# Shaping a minibinder against a DUF3168 domain-containing protein

The starting design is an 89-residue minibinder that rests two helices against its target, a DUF3168 domain-containing protein. The structures and outcomes here are computed rather than measured, so every effect on binding is a prediction, untested by experiment.

Target sequence: MTTPAILMRQRIEAALTGLLGAYTLPGGEVVPAINLGDPPEGTTVQGLECLIATNPKPITPDMFGIPDLPRAYPVRLVNHDGGPDALQDATNALAQVFWPFWDEPRLQEATADIPEQSTMSLLYDPSQFLEETP

Starting design: SSRAKFKLQLRLMRPLRRVMYRLARYVSPEQREDLFEFYLEMFDVLQAIVEEVGPDEADEAEREFAARAEREGRAFARRRGLDPDAIFA

Predicted starting complex, target first:
Amino acid sequence: MTTPAILMRQRIEAALTGLLGAYTLPGGEVVPAINLGDPPEGTTVQGLECLIATNPKPITPDMFGIPDLPRAYPVRLVNHDGGPDALQDATNALAQVFWPFWDEPRLQEATADIPEQSTMSLLYDPSQFLEETP
Amino acid sequence: SSRAKFKLQLRLMRPLRRVMYRLARYVSPEQREDLFEFYLEMFDVLQAIVEEVGPDEADEAEREFAARAEREGRAFARRRGLDPDAIFA
Repeated sequence: MTTPAILMRQRIEAALTGLLGAYTLPGGEVVPAINLGDPPEGTTVQGLECLIATNPKPITPDMFGIPDLPRAYPVRLVNHDGGPDALQDATNALAQVFWPFWDEPRLQEATADIPEQSTMSLLYDPSQFLEETP
Repeated sequence: SSRAKFKLQLRLMRPLRRVMYRLARYVSPEQREDLFEFYLEMFDVLQAIVEEVGPDEADEAEREFAARAEREGRAFARRRGLDPDAIFA
């Protein structure tokens, strides 16, 4: 069964091919560092992590003047020592697949205890998911 | 530096996003693919600027790209029979 959230995760993961880091799950399985919401407790992460909000946010028409836009999924990119270009490369990849951004993409600089992060909202447009891939 | 390029990229995305949101209100469903192709072309321009511009020139580059994005957005509107003055008022 494929929900809109699962479709967005799949599309985001595809757009980030070769850019994502890795989760090591509590059982030892290694998977791409992308998840709807937080990964299971005990997961370790290396490289670029992509966290997708589990609930899309509605677009406020009076804020943007566009009354019938689809909902947007907040995405948080976290750079766990994935290199100096990781956030930029991921942002470029997402911007080319997901148009337009609803919120201005933002950067939060690293601190001693918190890795650098970038946030953005990605448009869910159901017409992008109605065609079956061969 | 890589950080400076990323910050410039984020700065340039603002005017492009605004132009795209303005146009999106007026295009028909049949024109959405054309609008997306226009976005991709402008994003290529944006990336070229990010690769070429140093930190001392970032403010100028942002102003110039903002003006270019609106100019190209107005041209897109005219080619589609839309009123650029209404869209970008």

Binder helix 1 runs from the target helix carrying D85, Q88 and N92 to the target loop spanning W99 to P105. Along the way, binder R3, K7 and R14 form salt bridges with target glutamates. Binder helix 2 lies alongside, covering target A95, Q96 and W99.

Each variant makes one replacement in the binder and is compared with the current lead, the best design up to that point.

## Helix 1 and the surface beneath it

What happens when F6I puts a branched side chain early in helix 1?

Result: The variant scores far below the starting design. Binder F6 packs against L87, Q88 and T91 on the target helix and L107 and S118 on its strands. With isoleucine, the binder cannot be placed reliably, so the new contacts are unknown. A shorter side chain that branches near the backbone probably cannot span this site.

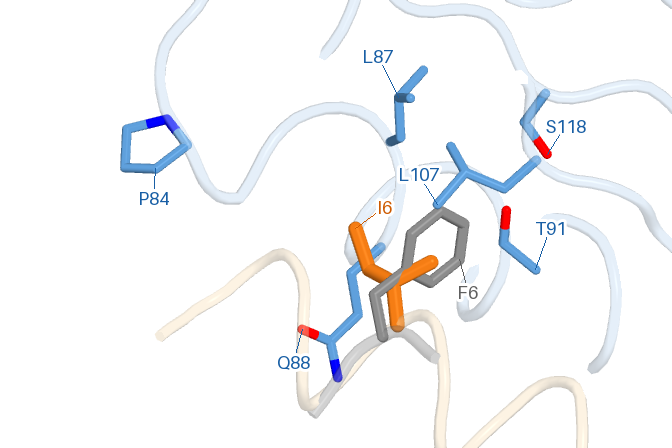
F6I, overlaid on the earlier design's pose near target L87, Q88, T91, L107 and S118, with the old side chain gray, the new one orange and target residues blue. Only one of the repeated predictions is pictured each time, with dashes for its possible hydrogen bonds; the text follows the consensus of the predictions, so the two can differ.

What does Y21F, which removes a hydroxyl farther along helix 1, do?

Result: Predicted binding is improved, and this variant becomes the current lead. Binder Y21 packs against target F64 and P100 and hydrogen-bonds to the backbone of F101 and W102. Phenylalanine gives up those bonds and settles against P100 and W102, while binder R17 stops packing against target F101. Nonpolar contact may be worth more here than a hydroxyl, which must shed water to bind.

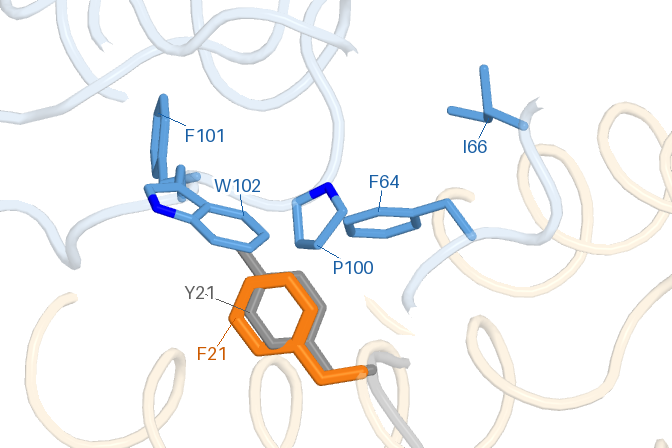
Y21F beside target F64, P100, F101 and W102.

How does leucine fare at position 6, in F6L?

Result: The replacement is predicted to be strongly deleterious. Leucine keeps the ring's contacts with target Q88, T91 and L107 but loses L87. Binder R17 gains a contact with target P100, evidently without compensating. Hydrophobic character alone seems insufficient at position 6.

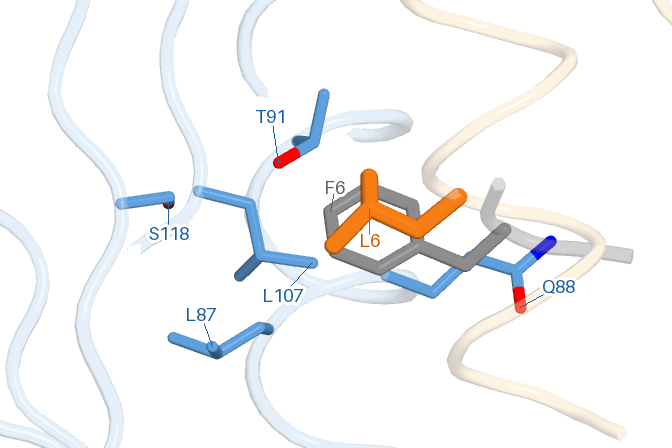
F6L among target L87, Q88, T91, L107 and S118.

What about a small polar residue there, F6S?

Result: Predicted binding is sharply reduced, and no dependable bound arrangement emerges. Serine is presumably much too small to replace the ring's packing against target L87, Q88, T91 and L107.

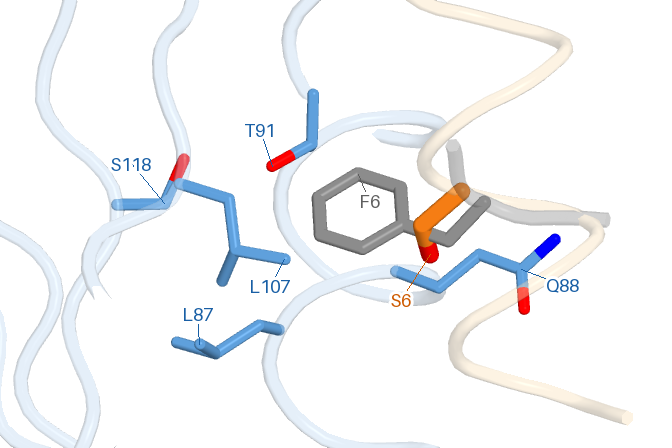
F6S, overlaid on the earlier design's pose near target L87, T91 and L107.

What follows from R17F, which places a ring in the middle of helix 1?

Result: This variant scores far below the current lead. Binder R17 hydrogen-bonds to the backbone of target F101 and W102 and lies against E104. Phenylalanine has no side-chain hydrogen-bond donor, which may explain why the model finds no convincing placement for the binder.

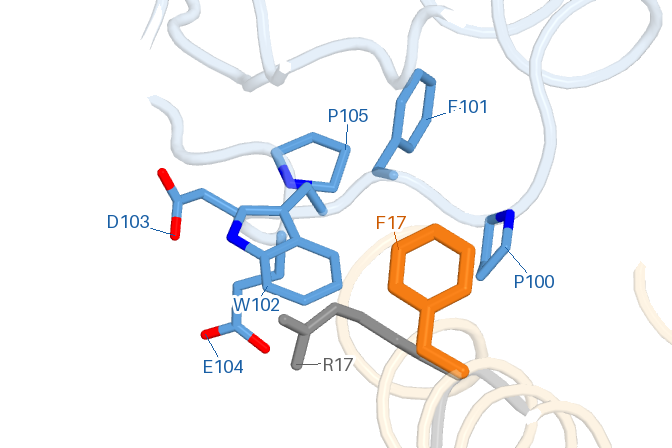
R17F, overlaid on the earlier design's pose beside target F101, W102 and E104.

What does adding a hydroxyl through F6Y do?

Result: The variant scores above the current lead and takes its place, carrying Y21F with it. Tyrosine preserves the packing against target L87, Q88, T91 and L107 and adds hydrogen bonds to T91 and S118. The site appears to reward an aromatic ring, especially one whose polar tip can reach these hydroxyl-bearing residues.

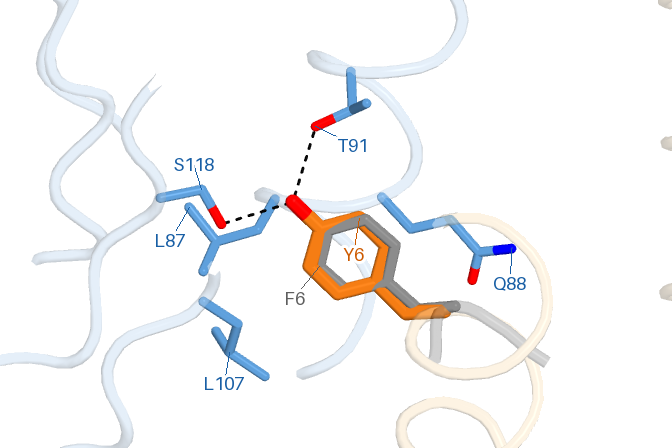
F6Y among target L87, Q88, T91, L107 and S118.

## Helix 1 and its flanking contacts

How does A24Q, a longer polar side chain late in helix 1, compare?

Result: It is predicted to be neutral and is not kept. Binder A24 packs against target F64, whereas glutamine only grazes W99 and L123. The extra length finds no substantial partner.

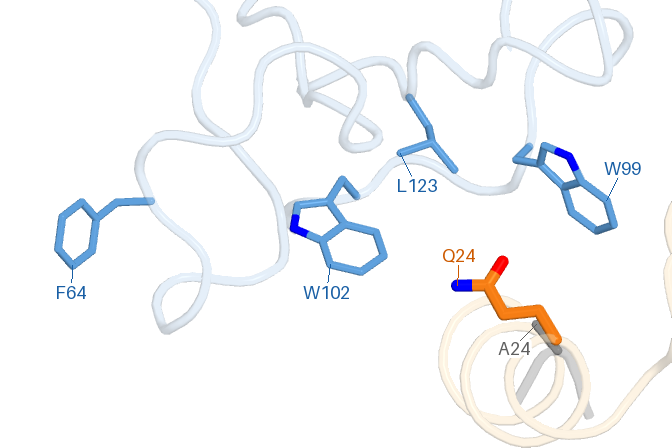
A24Q near target F64, W99 and L123.

What happens when K5Q removes a charge early in helix 1?

Result: Predicted binding is greatly reduced. Lysine and glutamine both make only marginal contact with target Q88, and binder F21 gains packing against target L123. These contacts do not explain so large a drop.

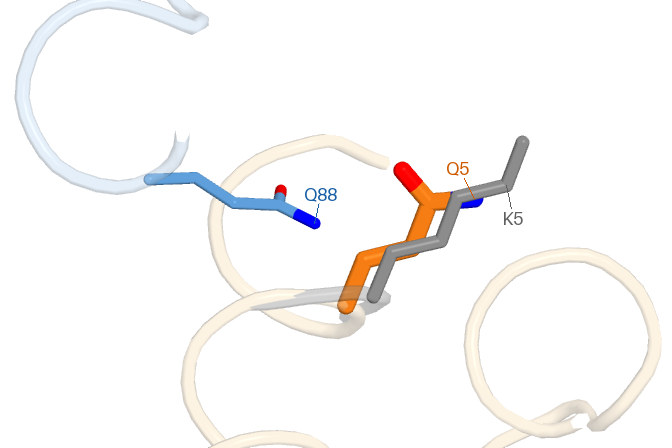
K5Q beside target Q88.

How does an aliphatic side chain do at position 17, in R17L?

Result: The replacement is predicted to be strongly deleterious, leaving the binder's position uncertain. Like phenylalanine, leucine cannot reproduce arginine's hydrogen bonds to the backbone of target F101 and W102. Together, these variants suggest that this part of the loop needs a polar partner.

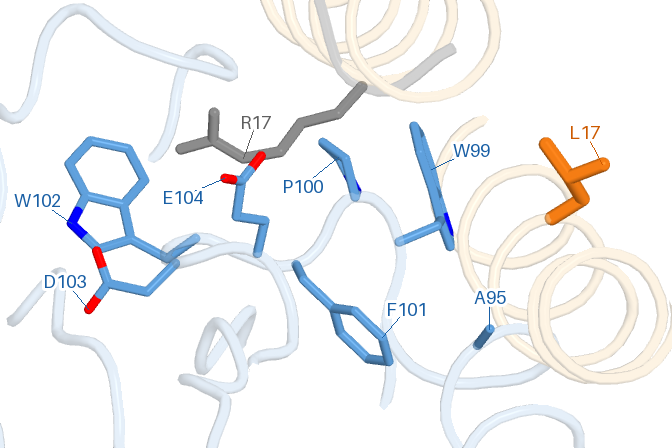
R17L, overlaid on the earlier design's pose beside target F101, W102 and E104.

## Helix 2 and target W99

What is the effect of the more flexible side chain in L35M?

Result: Predicted binding is essentially unchanged, so leucine stays. Both residues pack against target W99, suggesting that either nonpolar shape can cover this part of the tryptophan.

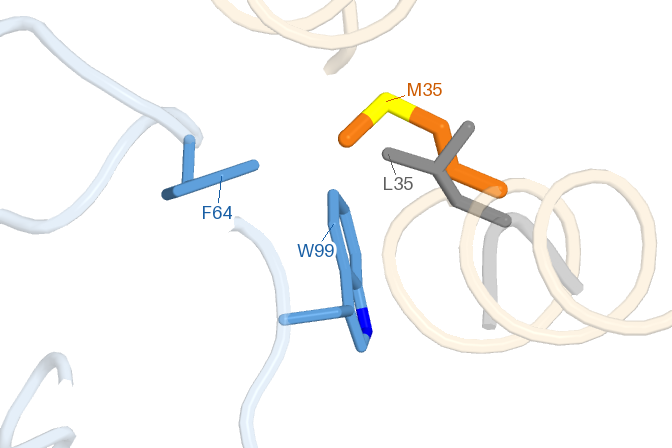
L35M near target F64 and W99.

What about F36L, at the neighboring position?

Result: The variant scores far below the current lead. Binder F36 also packs against target W99, but with leucine there is no trustworthy model of the complex. The broad aromatic face may be needed to support the tryptophan or to hold the binder's helices in shape.

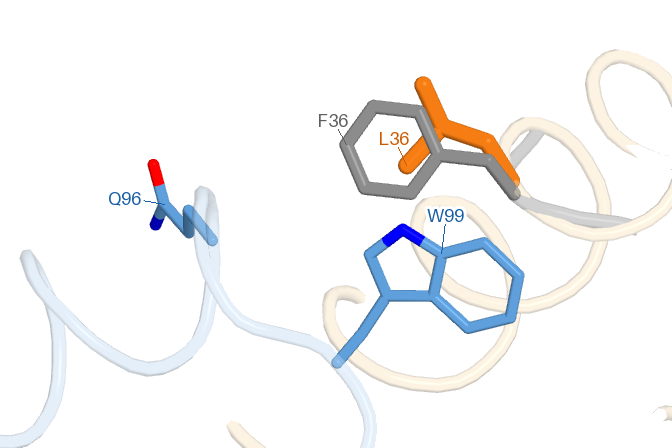
F36L, overlaid on the earlier design's pose near target Q96 and W99.

## Polar contacts along the target helix

How does S2N play out at the start of helix 1?

Result: It is predicted to be deleterious. Asparagine hydrogen-bonds to target D85 just as serine does, and binder F36 gains a contact with target V97. Neither observation accounts for the decline. Serine often caps the beginning of a helix, and its compact geometry may fit better here.

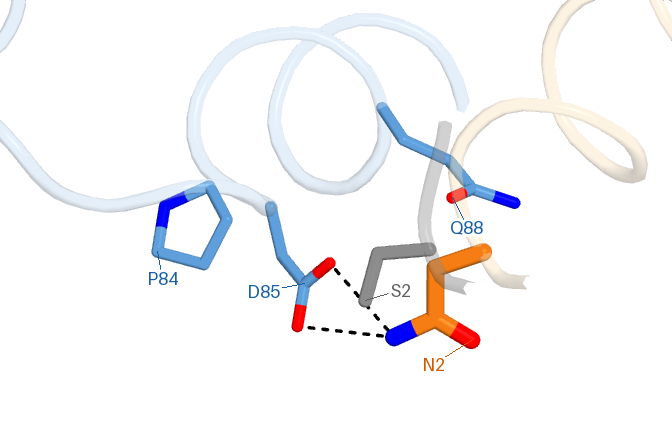
S2N beside target P84, D85 and Q88.

What does introducing a positive charge with Q9K do?

Result: Predicted binding is reduced. Both binder side chains hydrogen-bond to target Q88 and N92, so the partners stay the same. A long, charged lysine may pay more to lose water and flexibility than these neutral amides repay.

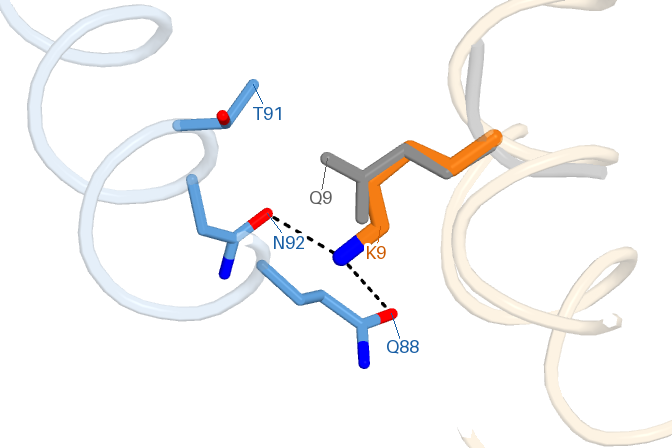
Q9K near target Q88, T91 and N92.

How does Q47M, a nonpolar replacement in helix 2, compare?

Result: It scores about level with the current lead and is not adopted. In that design, binder Q47 only brushes target N92, and methionine makes similarly faint contact with Q88 and N92. This position seems peripheral.

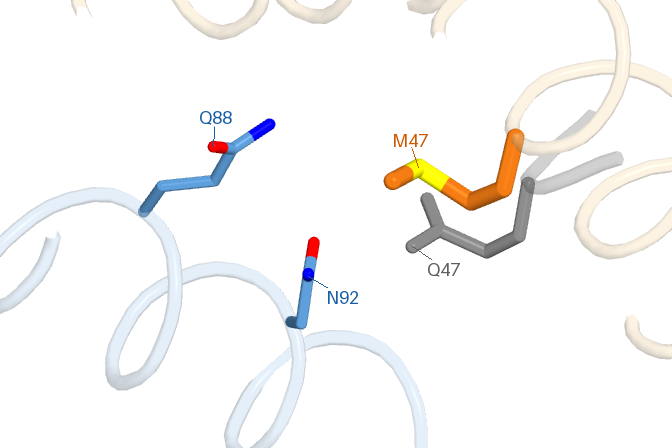
Q47M near target Q88 and N92.

What happens when Q9N shortens the amide at position 9?

Result: The replacement is predicted to be beneficial and joins Y21F and F6Y in the current lead. Asparagine keeps the hydrogen bond to target N92 and gives up the one to Q88. Considered alongside lysine, this suggests that a short, neutral side chain fits best, even with fewer partners.

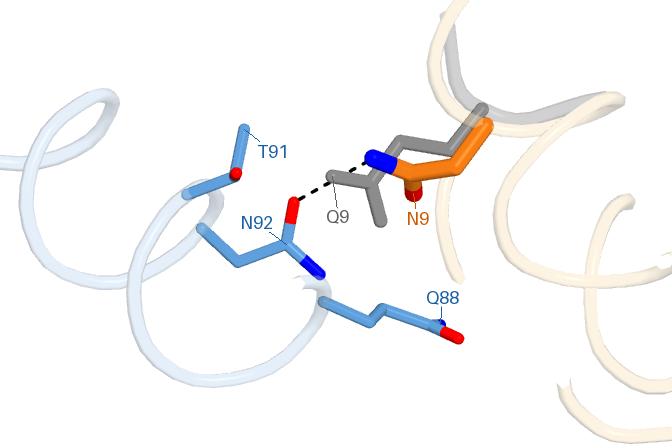
Q9N near target Q88, T91 and N92.

What does a small hydroxyl-bearing residue do at position 5, in K5S?

Result: Predicted binding is about unchanged, and lysine is retained. Serine turns a glancing contact with target Q88 into a hydrogen bond, while binder F36 loses packing against target Q96. These changes may offset each other. Since serine is also uncharged, loss of charge alone is an unlikely explanation for the K5Q result.

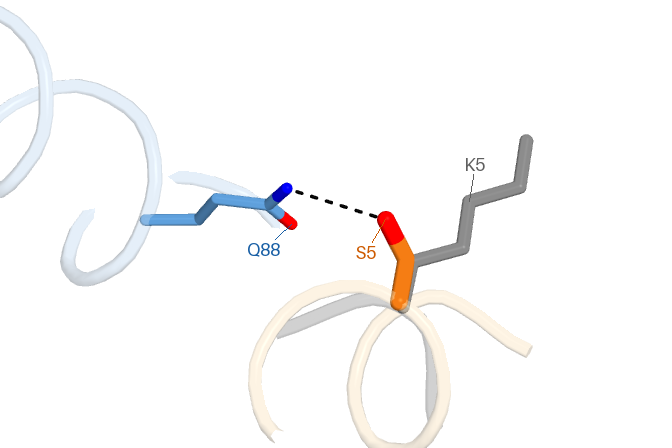
K5S beside target Q88.

## The loop around target F64

What follows from placing a large ring at position 24 with A24F?

Result: This variant scores below the current lead, in which binder A24 makes a backbone-to-backbone hydrogen bond with target F64. Phenylalanine loses that bond and packs against target I66, L69 and W99. Elsewhere, binder F21 loses contact with target M63, binder F36 with target Q96, and binder R32 loses its salt bridge to target D125. The rigid ring may displace neighboring contacts in a way that flexible glutamine avoids.

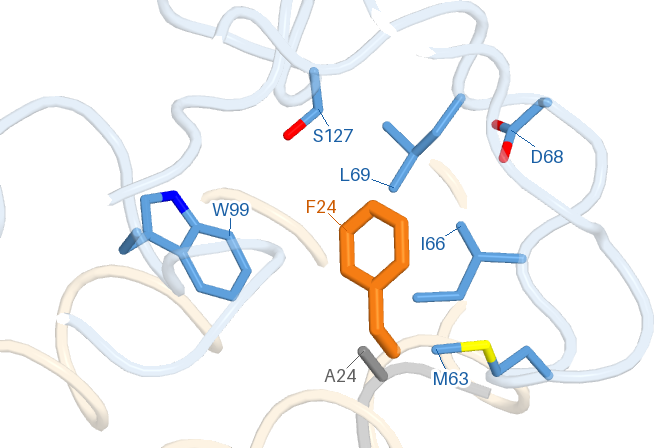
A24F among target M63, I66, L69 and W99.

## The resulting complex

The best design overall combines F6Y, Q9N and Y21F. It scores far above the starting design, and its interface is modeled with confidence.

Final design: SSRAKYKLNLRLMRPLRRVMFRLARYVSPEQREDLFEFYLEMFDVLQAIVEEVGPDEADEAEREFAARAEREGRAFARRRGLDPDAIFA

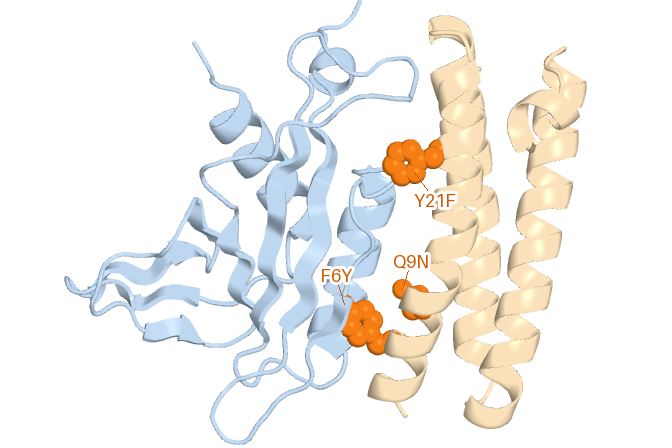
The whole final complex, with the target pale blue, the binder pale orange and side chains that differ from the start shown as orange spheres.

## What the target wants

The predictions favor an aromatic ring at binder position 6, preferably tyrosine, which packs between the target's helix and strands and hydrogen-bonds to target T91 and S118. They favor arginine at 17, facing the backbone of target F101 and W102, and phenylalanine at 36, against target W99. Smaller nonaromatic residues at 6, hydrophobic residues at 17 and leucine at 36 bring heavy predicted penalties and are best avoided at these anchors.

Around them, the models prefer phenylalanine at binder position 21, asparagine at 9, serine at 2 and no bulky ring at 24. They disfavor lysine at 9, asparagine at 2 and, for unclear reasons, glutamine at 5. Positions 35 and 47 tolerate methionine without gain.

The final model also pairs binder R3, K7, R14 and R32 with acidic target residues, and packs binder L10, M13, M20, Y39, L40 and F43 against the target, although none of these was varied. Throughout, the predictions favor side chains matched to the local shape and polarity, since extra contacts alone do not reliably help.